# Changing a nanobody against an AraC family regulator

The target is an AraC family transcriptional regulator from Bradyrhizobium.

Target sequence: MKWKGRHADIMARFEEALAVRNEGHLNLSGLCATIGVPERTLRLCCAEFLGISPGRYHLLRRLNRARSALRRANPDTASVSEIARDHQFTELGRFAVAYRAVFGETPSSTLRRVSNGTE

Starting nanobody, numbered sequentially along its chain: QVQLVESGGGLVQAGGSLRLSCAASRRLSSLTAMAWFRQAPGKEREFVAKIYIRGGVATYGDSVKGRFTISRDKGKNTVYLQMDSLKPEDTAVYYCAAFEFFGAAGDPEDADYWGQGTQVTVSS

The predicted pose of the binder on its target:
Amino acid sequence: MKWKGRHADIMARFEEALAVRNEGHLNLSGLCATIGVPERTLRLCCAEFLGISPGRYHLLRRLNRARSALRRANPDTASVSEIARDHQFTELGRFAVAYRAVFGETPSSTLRRVSNGTE
Amino acid sequence: QVQLVESGGGLVQAGGSLRLSCAASRRLSSLTAMAWFRQAPGKEREFVAKIYIRGGVATYGDSVKGRFTISRDKGKNTVYLQMDSLKPEDTAVYYCAAFEFFGAAGDPEDADYWGQGTQVTVSS
């Protein structure tokens, strides 16, 4: 009971810390110092409740926010590179590879809505 | 695409209770989390509660902690919000949300699917 409540608090604090951070590379030691937990404990909580590492969670969250931005953007005036930079992806090629691996389409396809038959 | 259907809203007196249901058109195991948000007229959509599907861990907005409980049915694609000790301030349209990908607690921009909402009205 108390142990489960502690892990839920850790997860809530982790998510709050990520929500206010606008950084590309997750500084895990700094984050753990802010939250007040050992890195091992955070990794165990993430594995238990999310099934992935804290770094992977941060990456997937940023990719999904970039996809949401691409879906809302005007394809005539917006660019993939600008949206990627807004989400702290500094290398467009790496962004596009990661994006396609997660979502099954390119960022350009999302911006131009060429895969709309699946929604 | 996931369809979400809320039910269980209605009119209730202050101090009363309601239970909301959200039925998903897809197995919950294909989702990361489910959540409830609410929106009163003229206000921004507010986080109420979230449940992580894998571990069953729940988190709550500060204004509902201790009064509301989010849960899920093990054998069905349904999430519940038990609302106890209701106050007039809880009056809002309650929306179910689903997360296919991970997102920050309480951030509606991270939700991938939304229901149409169910009205809850708490009278004094």

Every structure and binding outcome here comes from computer prediction, and none has been measured.

## Phe101→Val

The binder's Phe101, in CDR3, rests against target Val102 and Phe103. Following Phe101→Val, how does the mutant compare with the starting nanobody?

It is predicted to bind worse. No reliable bound arrangement emerges, but valine is plausibly too short to cover this hydrophobic patch. The starting nanobody remains the working design.

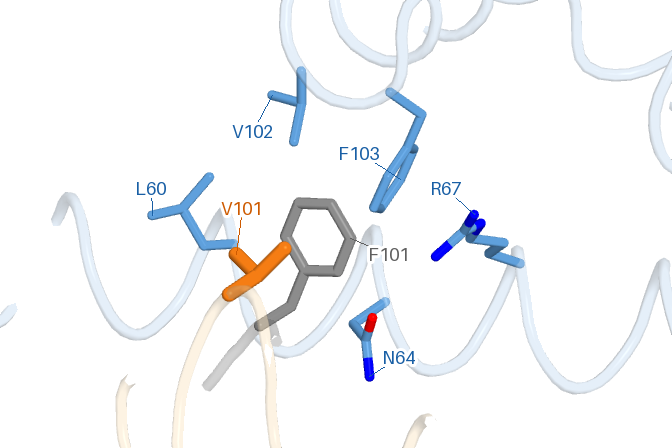
Phe101→Val, with the old side chain in gray, the new one in orange, and target residues including Val102 and Phe103 in blue. The close-ups each come from a single predicted structure, whose polar contacts are dashed; the text follows the consensus of the predictions, so the two can differ.

## Tyr52→Gln, Phe102→Leu and Asp110→His

In the binder's CDR2, Tyr52 hydrogen-bonds to target Glu15 and touches Leu50. In CDR3, Phe102 lies against target Tyr57 and Leu60, while binder Asp110 forms salt bridges with target Arg61 and Arg65. How do Tyr52→Gln, Phe102→Leu and Asp110→His together look for binding?

Poor: predicted binding deteriorates, and the changes are dropped. The mutant's placement is uncertain, and no single change can be blamed.

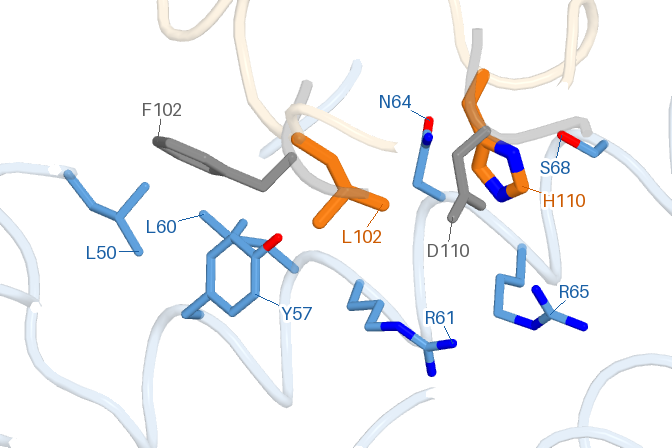
Phe102→Leu and Asp110→His, with target Tyr57, Leu60, Arg61 and Arg65.

## Gly106→Asp

The binder's Gly106, in CDR3, has no consistent contact with the target. What consequence would you predict for target engagement after Gly106→Asp?

Probably stronger engagement, so Asp106 joins the working design. It makes no lasting contact either, but its surroundings change. Binder Tyr52 gains a hydrogen bond to target Tyr57, binder Arg54 to the backbone of target Glu48, and the backbone of binder Phe102 to target Asn64. Binder Glu109 and Asp110 lose their salt bridges to target Arg65, and Asp110 also to target Arg61. Replacing a flexible glycine may favor a different loop shape.

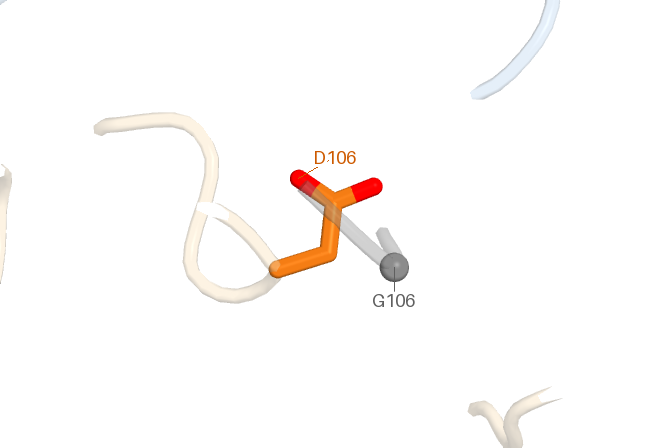
Gly106→Asp, with no target residue near enough to draw.

## Ala104→Glu

The binder's Ala104, in CDR3, only grazes target Arg61 and Arg65. Does Ala104→Glu reduce the predicted affinity?

Yes, the computed affinity falls, and the working design keeps alanine. Glu104 forms salt bridges with both arginines and touches target Ala19, while binder Arg54 loses its hydrogen bond to the backbone of target Glu48. These contacts do not readily explain the decline.

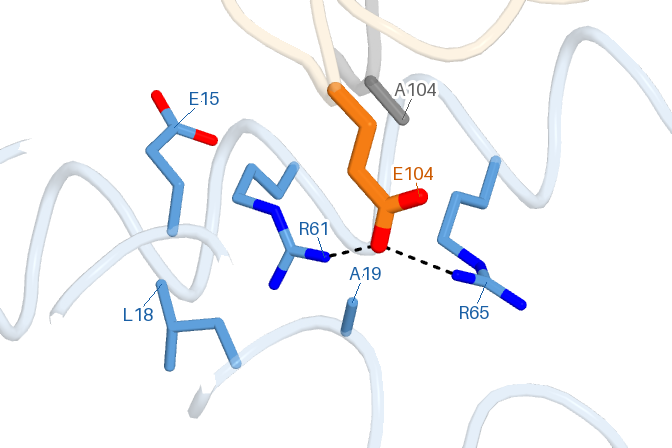
Ala104→Glu, with target Glu15, Ala19, Arg61 and Arg65.

## Gly55→Pro, Phe102→Thr and Asp110→Tyr

The binder's Gly55, in CDR2, brushes target Glu48 and Phe49. Binder Phe102 now lies against target Leu50, Ile52, Tyr57 and Leu60, with its backbone bonded to Asn64, and binder Asp110 hydrogen-bonds to target Ser68. Following Gly55→Pro, Phe102→Thr and Asp110→Tyr, how does the mutant compare with the working design?

It is predicted to bind better, and all three changes are kept. Pro55 sits against target Phe49 and makes a backbone hydrogen bond to target Lys4. Thr102 hydrogen-bonds to target Tyr57. Tyr110 spreads over target Asn64, Arg65 and Ser68, hydrogen-bonding to the arginine.

Elsewhere, binder Val57 reaches target Lys4, and binder Tyr52 trades its links to target Glu15 and Tyr57 for contact with Phe49. Proline may stiffen CDR2 and tyrosine may add useful surface, but this mutant cannot separate their contributions.

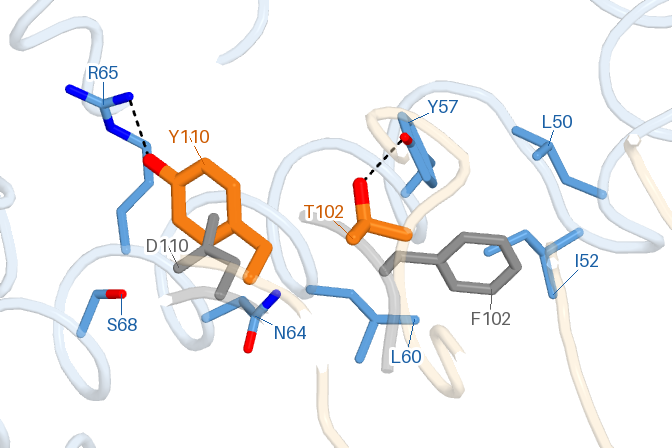
Phe102→Thr and Asp110→Tyr, with target Tyr57, Leu60, Asn64, Arg65 and Ser68.

## Glu109→Lys

The binder's Glu109, in CDR3, has a salt bridge to target Arg72 and a backbone hydrogen bond to target Ser68. How does Glu109→Lys look for binding?

Unremarkable, with predicted binding about the same, so the working design stays as it is. Lys109 only skims those residues. Since even a charge reversal is tolerated, the salt bridge probably contributes little overall.

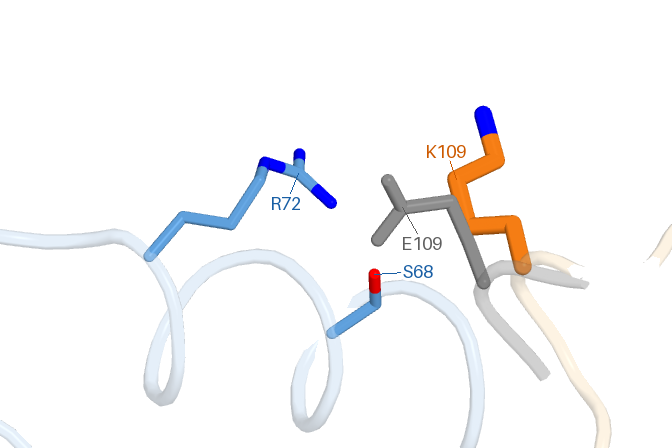
Glu109→Lys, with target Ser68 and Arg72.

## Ala111→Asp

The binder's Ala111, in CDR3, makes only glancing contact with target Arg71. What would you predict for target engagement after Ala111→Asp?

Probably much weaker engagement, so alanine stays. An acid near an arginine might seem attractive, yet the mutant has no dependable modelled position. Aspartate may disturb the loop or put a charge where water cannot easily reach it.

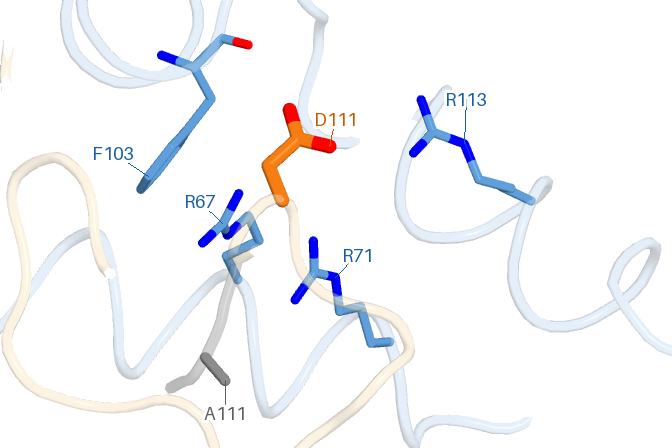
Ala111→Asp laid onto the working design's pose, with target Arg67, Arg71, Phe103 and Arg113.

## Tyr52→Val

The binder's Tyr52 now rests on target Phe49 and Leu50. Does Tyr52→Val reduce the predicted affinity?

Yes, the computed affinity drops sharply, and tyrosine is retained. The complex is too uncertain to show new contacts. Valine is hydrophobic, but its short, branched side chain probably cannot replace the reach and flat face of the ring.

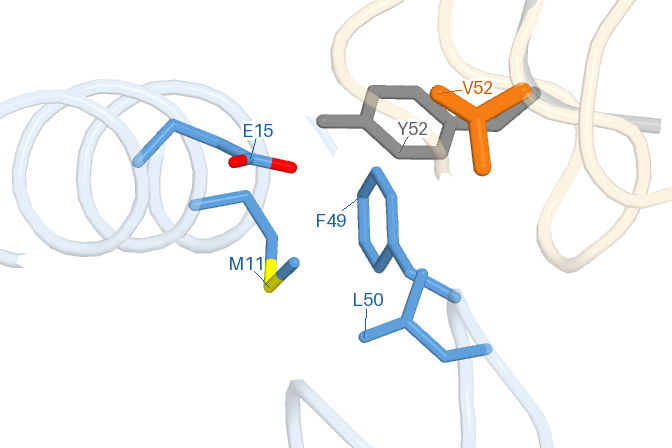
Tyr52→Val laid onto the working design's pose, with target Met11, Glu15, Phe49 and Leu50.

## Asp112→Tyr

The binder's Asp112, in CDR3, forms a salt bridge with target Arg67. What consequence do you expect Asp112→Tyr to have for binding, compared with the working design?

The mutant is predicted to bind far worse and is set aside. Tyr112 lies against target Asn64, Arg67 and Phe103, and binder Phe101 gains contact with target Leu60. The added packing apparently cannot make up for the lost charge pair.

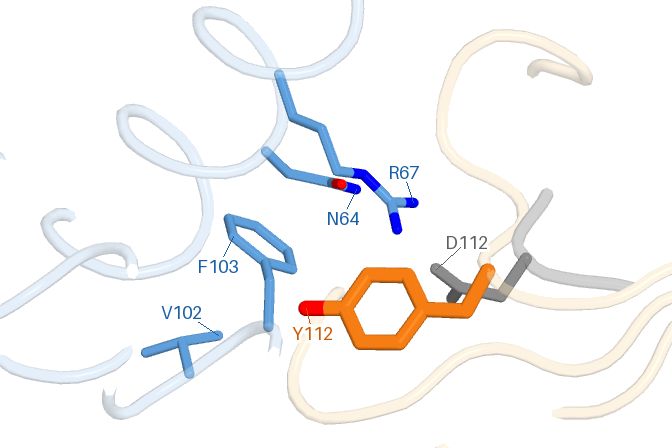
Asp112→Tyr, with target Asn64, Arg67, Val102 and Phe103.

## Thr32→Lys, Tyr52→His and Tyr110→Met

The binder's Thr32, in CDR1, just reaches target Leu50. Binder Tyr52 covers target Phe49 and Leu50, and binder Tyr110 meets target Asn64, Arg65 and Ser68, hydrogen-bonding to the arginine. How do Thr32→Lys, Tyr52→His and Tyr110→Met look for binding?

Very poor: predicted binding deteriorates greatly, and none is kept. No trustworthy complex is obtained. Losing both tyrosines could weaken separate patches at once, though the new lysine may also contribute.

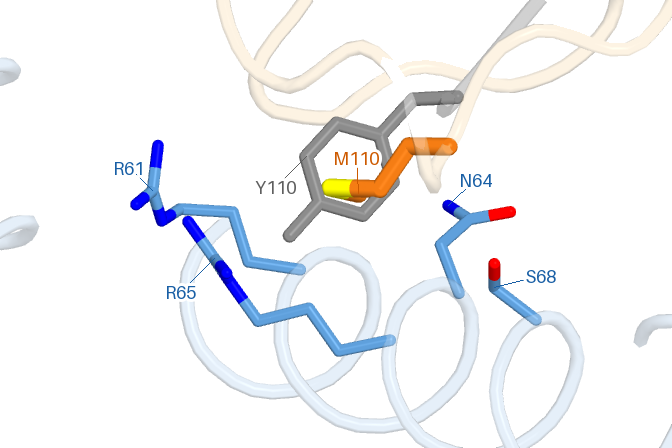
Tyr110→Met, with target Arg61, Asn64, Arg65 and Ser68.

## Glu109→Ile

The binder's Glu109 still pairs with target Arg72 and bonds through its backbone to target Ser68. What do you predict for target engagement after Glu109→Ile?

Probably stronger engagement, and Ile109 enters the working design. It makes only faint contact with target Asn64, Ser68 and Arg72. Binder Arg54 gains contact with target Leu50, and binder Thr102 exchanges its hydrogen bond to target Tyr57 for packing against Tyr57 and Arg61.

Lysine also removed the acid here without a predicted gain, so the benefit may come from the way branched isoleucine shapes the loop.

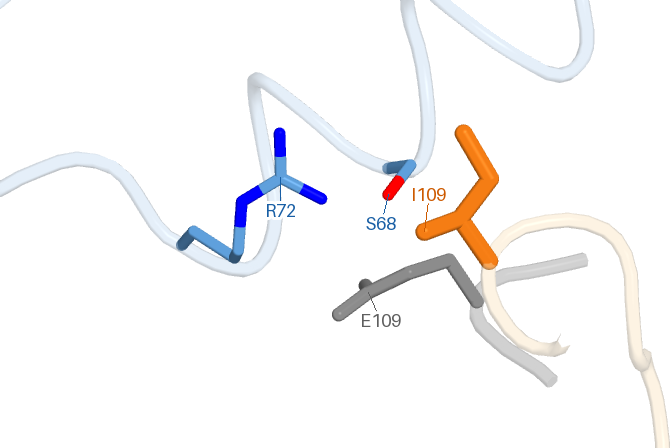
Glu109→Ile, with target Ser68 and Arg72.

## Gly103→Ala

The backbone of the binder's Gly103, in CDR3, hydrogen-bonds to target Tyr57. Does Gly103→Ala reduce the predicted affinity?

Yes, modelled affinity declines, and glycine stays. Ala103 keeps the backbone bond, but binder Thr102 returns to hydrogen-bonding with target Tyr57 and loses its packing there and on Arg61. Binder Tyr52 leaves target Leu50, while binder Ala104 and Tyr110 gain contact with target Glu15 and Ser68, respectively. The extra methyl group may nudge the loop into a poorer fit.

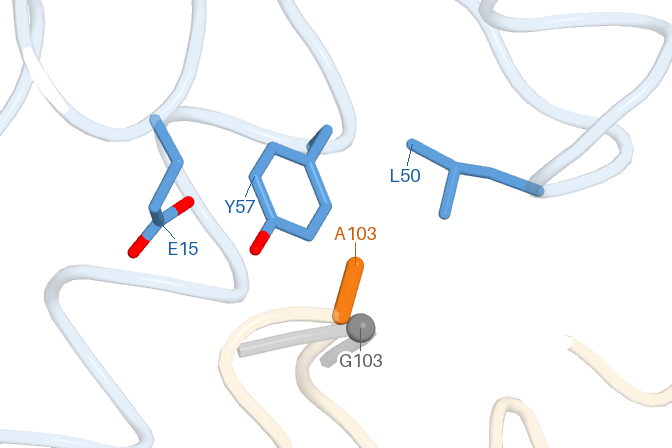
Gly103→Ala, with target Glu15, Leu50 and Tyr57.

## Thr102→Phe

The binder's Thr102 sits against target Tyr57 and Arg61. Following Thr102→Phe, which restores the starting residue, how does the mutant compare with the working design?

It is predicted to bind far worse, so threonine stays. The ring contacts target Tyr57, Leu60, Arg61 and Asn64, and binder Thr32, Pro55 and Ala104 gain contacts too. However, binder Tyr52 loses target Leu50, and binder Arg54 loses target Phe49 and Leu50. In this design, bulk at position 102 may pry CDR2 from its hydrophobic patch.

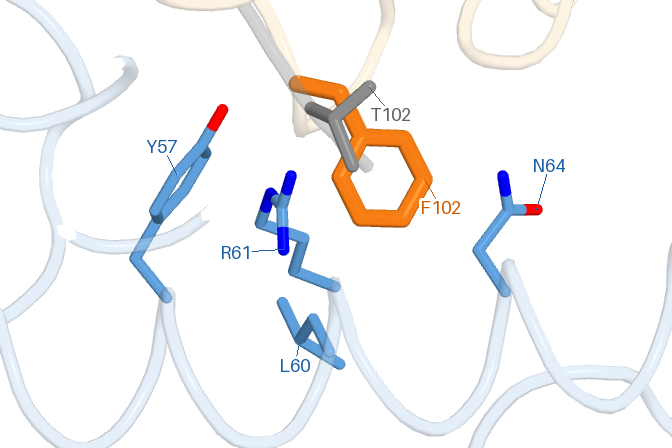
Thr102→Phe, with target Tyr57, Leu60, Arg61 and Asn64.

## Arg54→Leu

The binder's Arg54, in CDR2, stretches along target Phe49, Leu50 and Gly51 and hydrogen-bonds to the backbone of target Ala47. How does Arg54→Leu look for binding?

Very poor: expected binding falls steeply, and arginine is retained. Leu54 touches only target Phe49, and the binder shifts. Its Thr102 leaves target Tyr57 and Arg61, and its Ala104 loses a backbone hydrogen bond to target Glu15. Arginine probably suits this helix end because it combines a long stalk for packing with a tip that can bond to backbone oxygen.

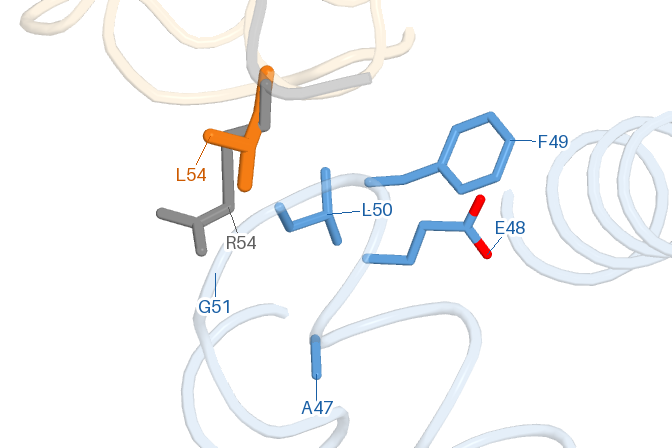
Arg54→Leu, with target Ala47, Glu48, Phe49, Leu50 and Gly51.

## Tyr52→Lys

The binder's Tyr52 lies against target Phe49 and Leu50, with target Glu15 nearby. What consequence would you predict for engagement after Tyr52→Lys?

Probably much weaker engagement, and the change is discarded. The mutant cannot be placed with confidence. Lysine could in principle pair with the glutamate, but a flexible, charged chain is likely a poor substitute for a ring on this nonpolar surface.

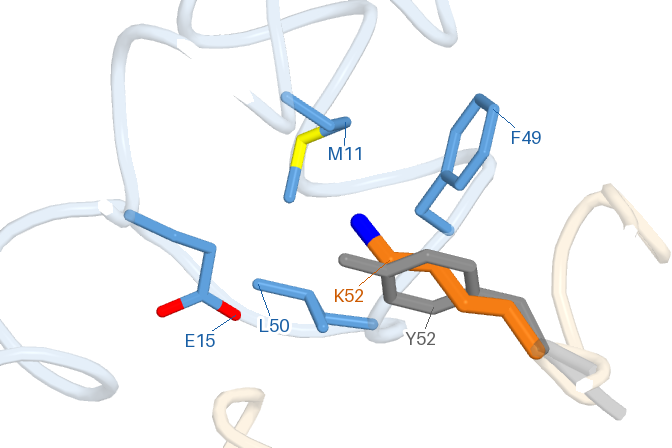
Tyr52→Lys laid onto the working design's pose, with target Met11, Glu15, Phe49 and Leu50.

## Thr102→Gly, Gly103→Arg and Ile109→Arg

Binder Thr102 touches target Tyr57 and Arg61, binder Gly103 bonds through its backbone to that tyrosine, and binder Ile109 skims target Asn64, Ser68 and Arg72. Do Thr102→Gly, Gly103→Arg and Ile109→Arg reduce the predicted affinity?

Yes, computed affinity falls greatly, and the working design is unchanged. No convincing bound position is found. The new arginines may be repelled by the target's arginine-rich helix, although crowding or lost packing could matter as much.

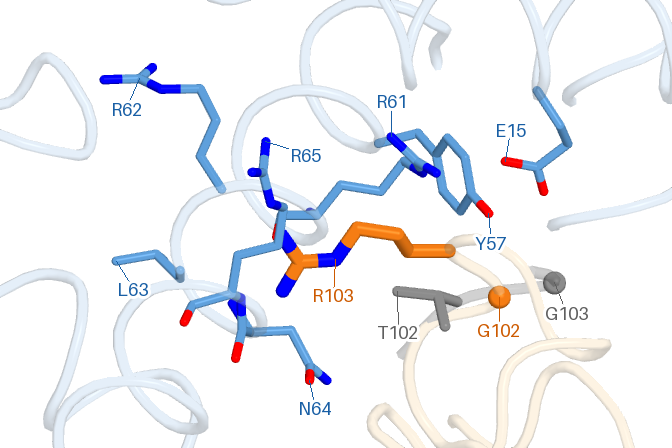
Thr102→Gly and Gly103→Arg laid onto the working design's pose, with target Tyr57, Arg61, Asn64 and Arg65.

## Tyr52→Ile

The ring of binder Tyr52 contacts target Phe49 and Leu50. Following Tyr52→Ile, how does the mutant compare with the working design?

It is predicted to bind far worse, so tyrosine stays. The new contacts cannot be read reliably. Together with valine and lysine, isoleucine suggests that this site needs tyrosine's size and shape, beyond hydrophobicity or length alone.

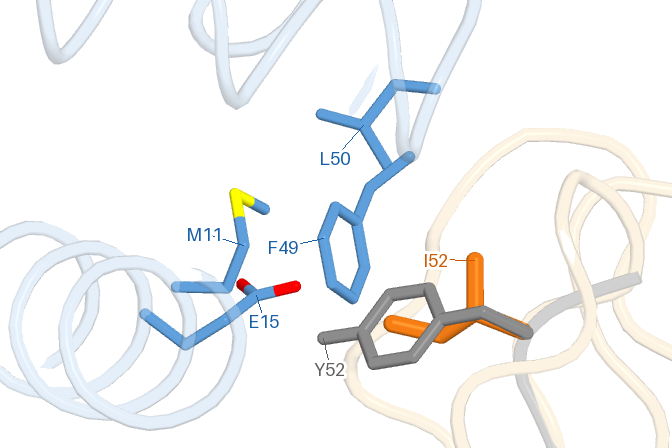
Tyr52→Ile laid onto the working design's pose, with target Met11, Glu15, Phe49 and Leu50.

## Ala104→Glu alongside Pro55, Thr102, Ile109 and Tyr110

The binder's Ala104 now makes a backbone hydrogen bond to target Glu15. How does Ala104→Glu look for binding in this setting?

Promising: predicted binding improves, and Glu104 joins the working design. It lies against target Arg61 and forms salt bridges with Arg61 and Arg65, despite sitting near the like charge of target Glu15. Binder Ile109 gains a backbone hydrogen bond to target Ser68, and binder Tyr110 trades contact with target Asn64 for Ser68.

The same change made the same salt bridges earlier yet lowered predicted binding, so they cannot be the whole explanation. With its Glu109 and Asp110 gone, the binder's loop may now accommodate another acid more easily.

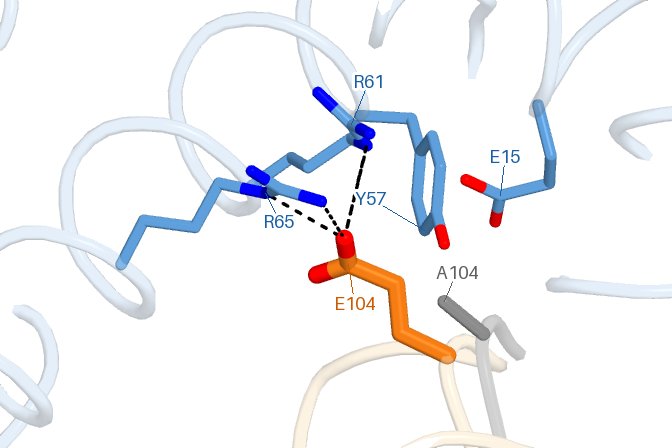
Ala104→Glu, with target Glu15, Tyr57, Arg61 and Arg65.

## What this target wants from a binder

The best design carries Gly55→Pro, Phe102→Thr, Ala104→Glu, Gly106→Asp, Glu109→Ile and Asp110→Tyr. It is predicted to bind far better than the starting nanobody, with a confidently modelled interface.

Its sequence: QVQLVESGGGLVQAGGSLRLSCAASRRLSSLTAMAWFRQAPGKEREFVAKIYIRPGVATYGDSVKGRFTISRDKGKNTVYLQMDSLKPEDTAVYYCAAFEFTGEADDPIYADYWGQGTQVTVSS

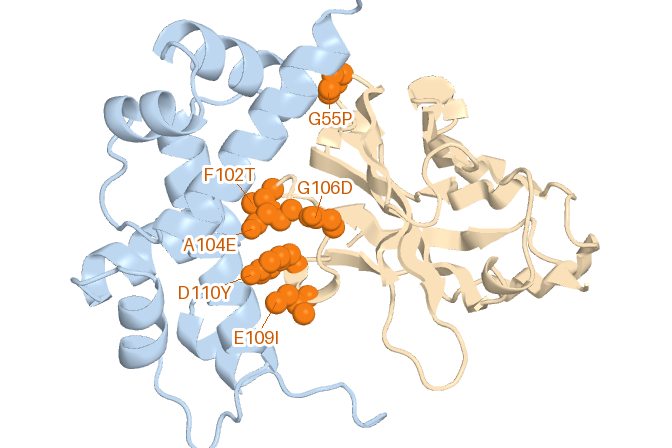
The whole final complex, with the target in pale blue, the binder in pale orange, and side chains that differ from the start as orange spheres.

The predictions favor a CDR2 that covers target Phe49 and Leu50, using the aromatic ring of binder Tyr52 and the long, hydrogen-bonding Arg54. Binder Pro55 and Val57 extend that surface toward target Lys4.

In CDR3, they favor a large hydrophobic Phe101 against target Val102 and Phe103, followed by the binder's compact Thr102 and Gly103 beside target Tyr57. Along the target's basic helix, binder Asp112 pairs with target Arg67, and binder Glu104 with target Arg61 and Arg65, though Glu104 helps only in the later setting. Binder Tyr110 also lies on this helix, but its contribution is never isolated. Binder Asp106 and Ile109 seem to help indirectly.

The predictions argue against replacing the binder's Tyr52, Arg54 or Asp112, shrinking its Phe101, adding bulk at its positions 102 and 103, or putting an acid at 111. Extra contacts alone do not ensure better predicted binding, so judge each change by whether both loops stay seated.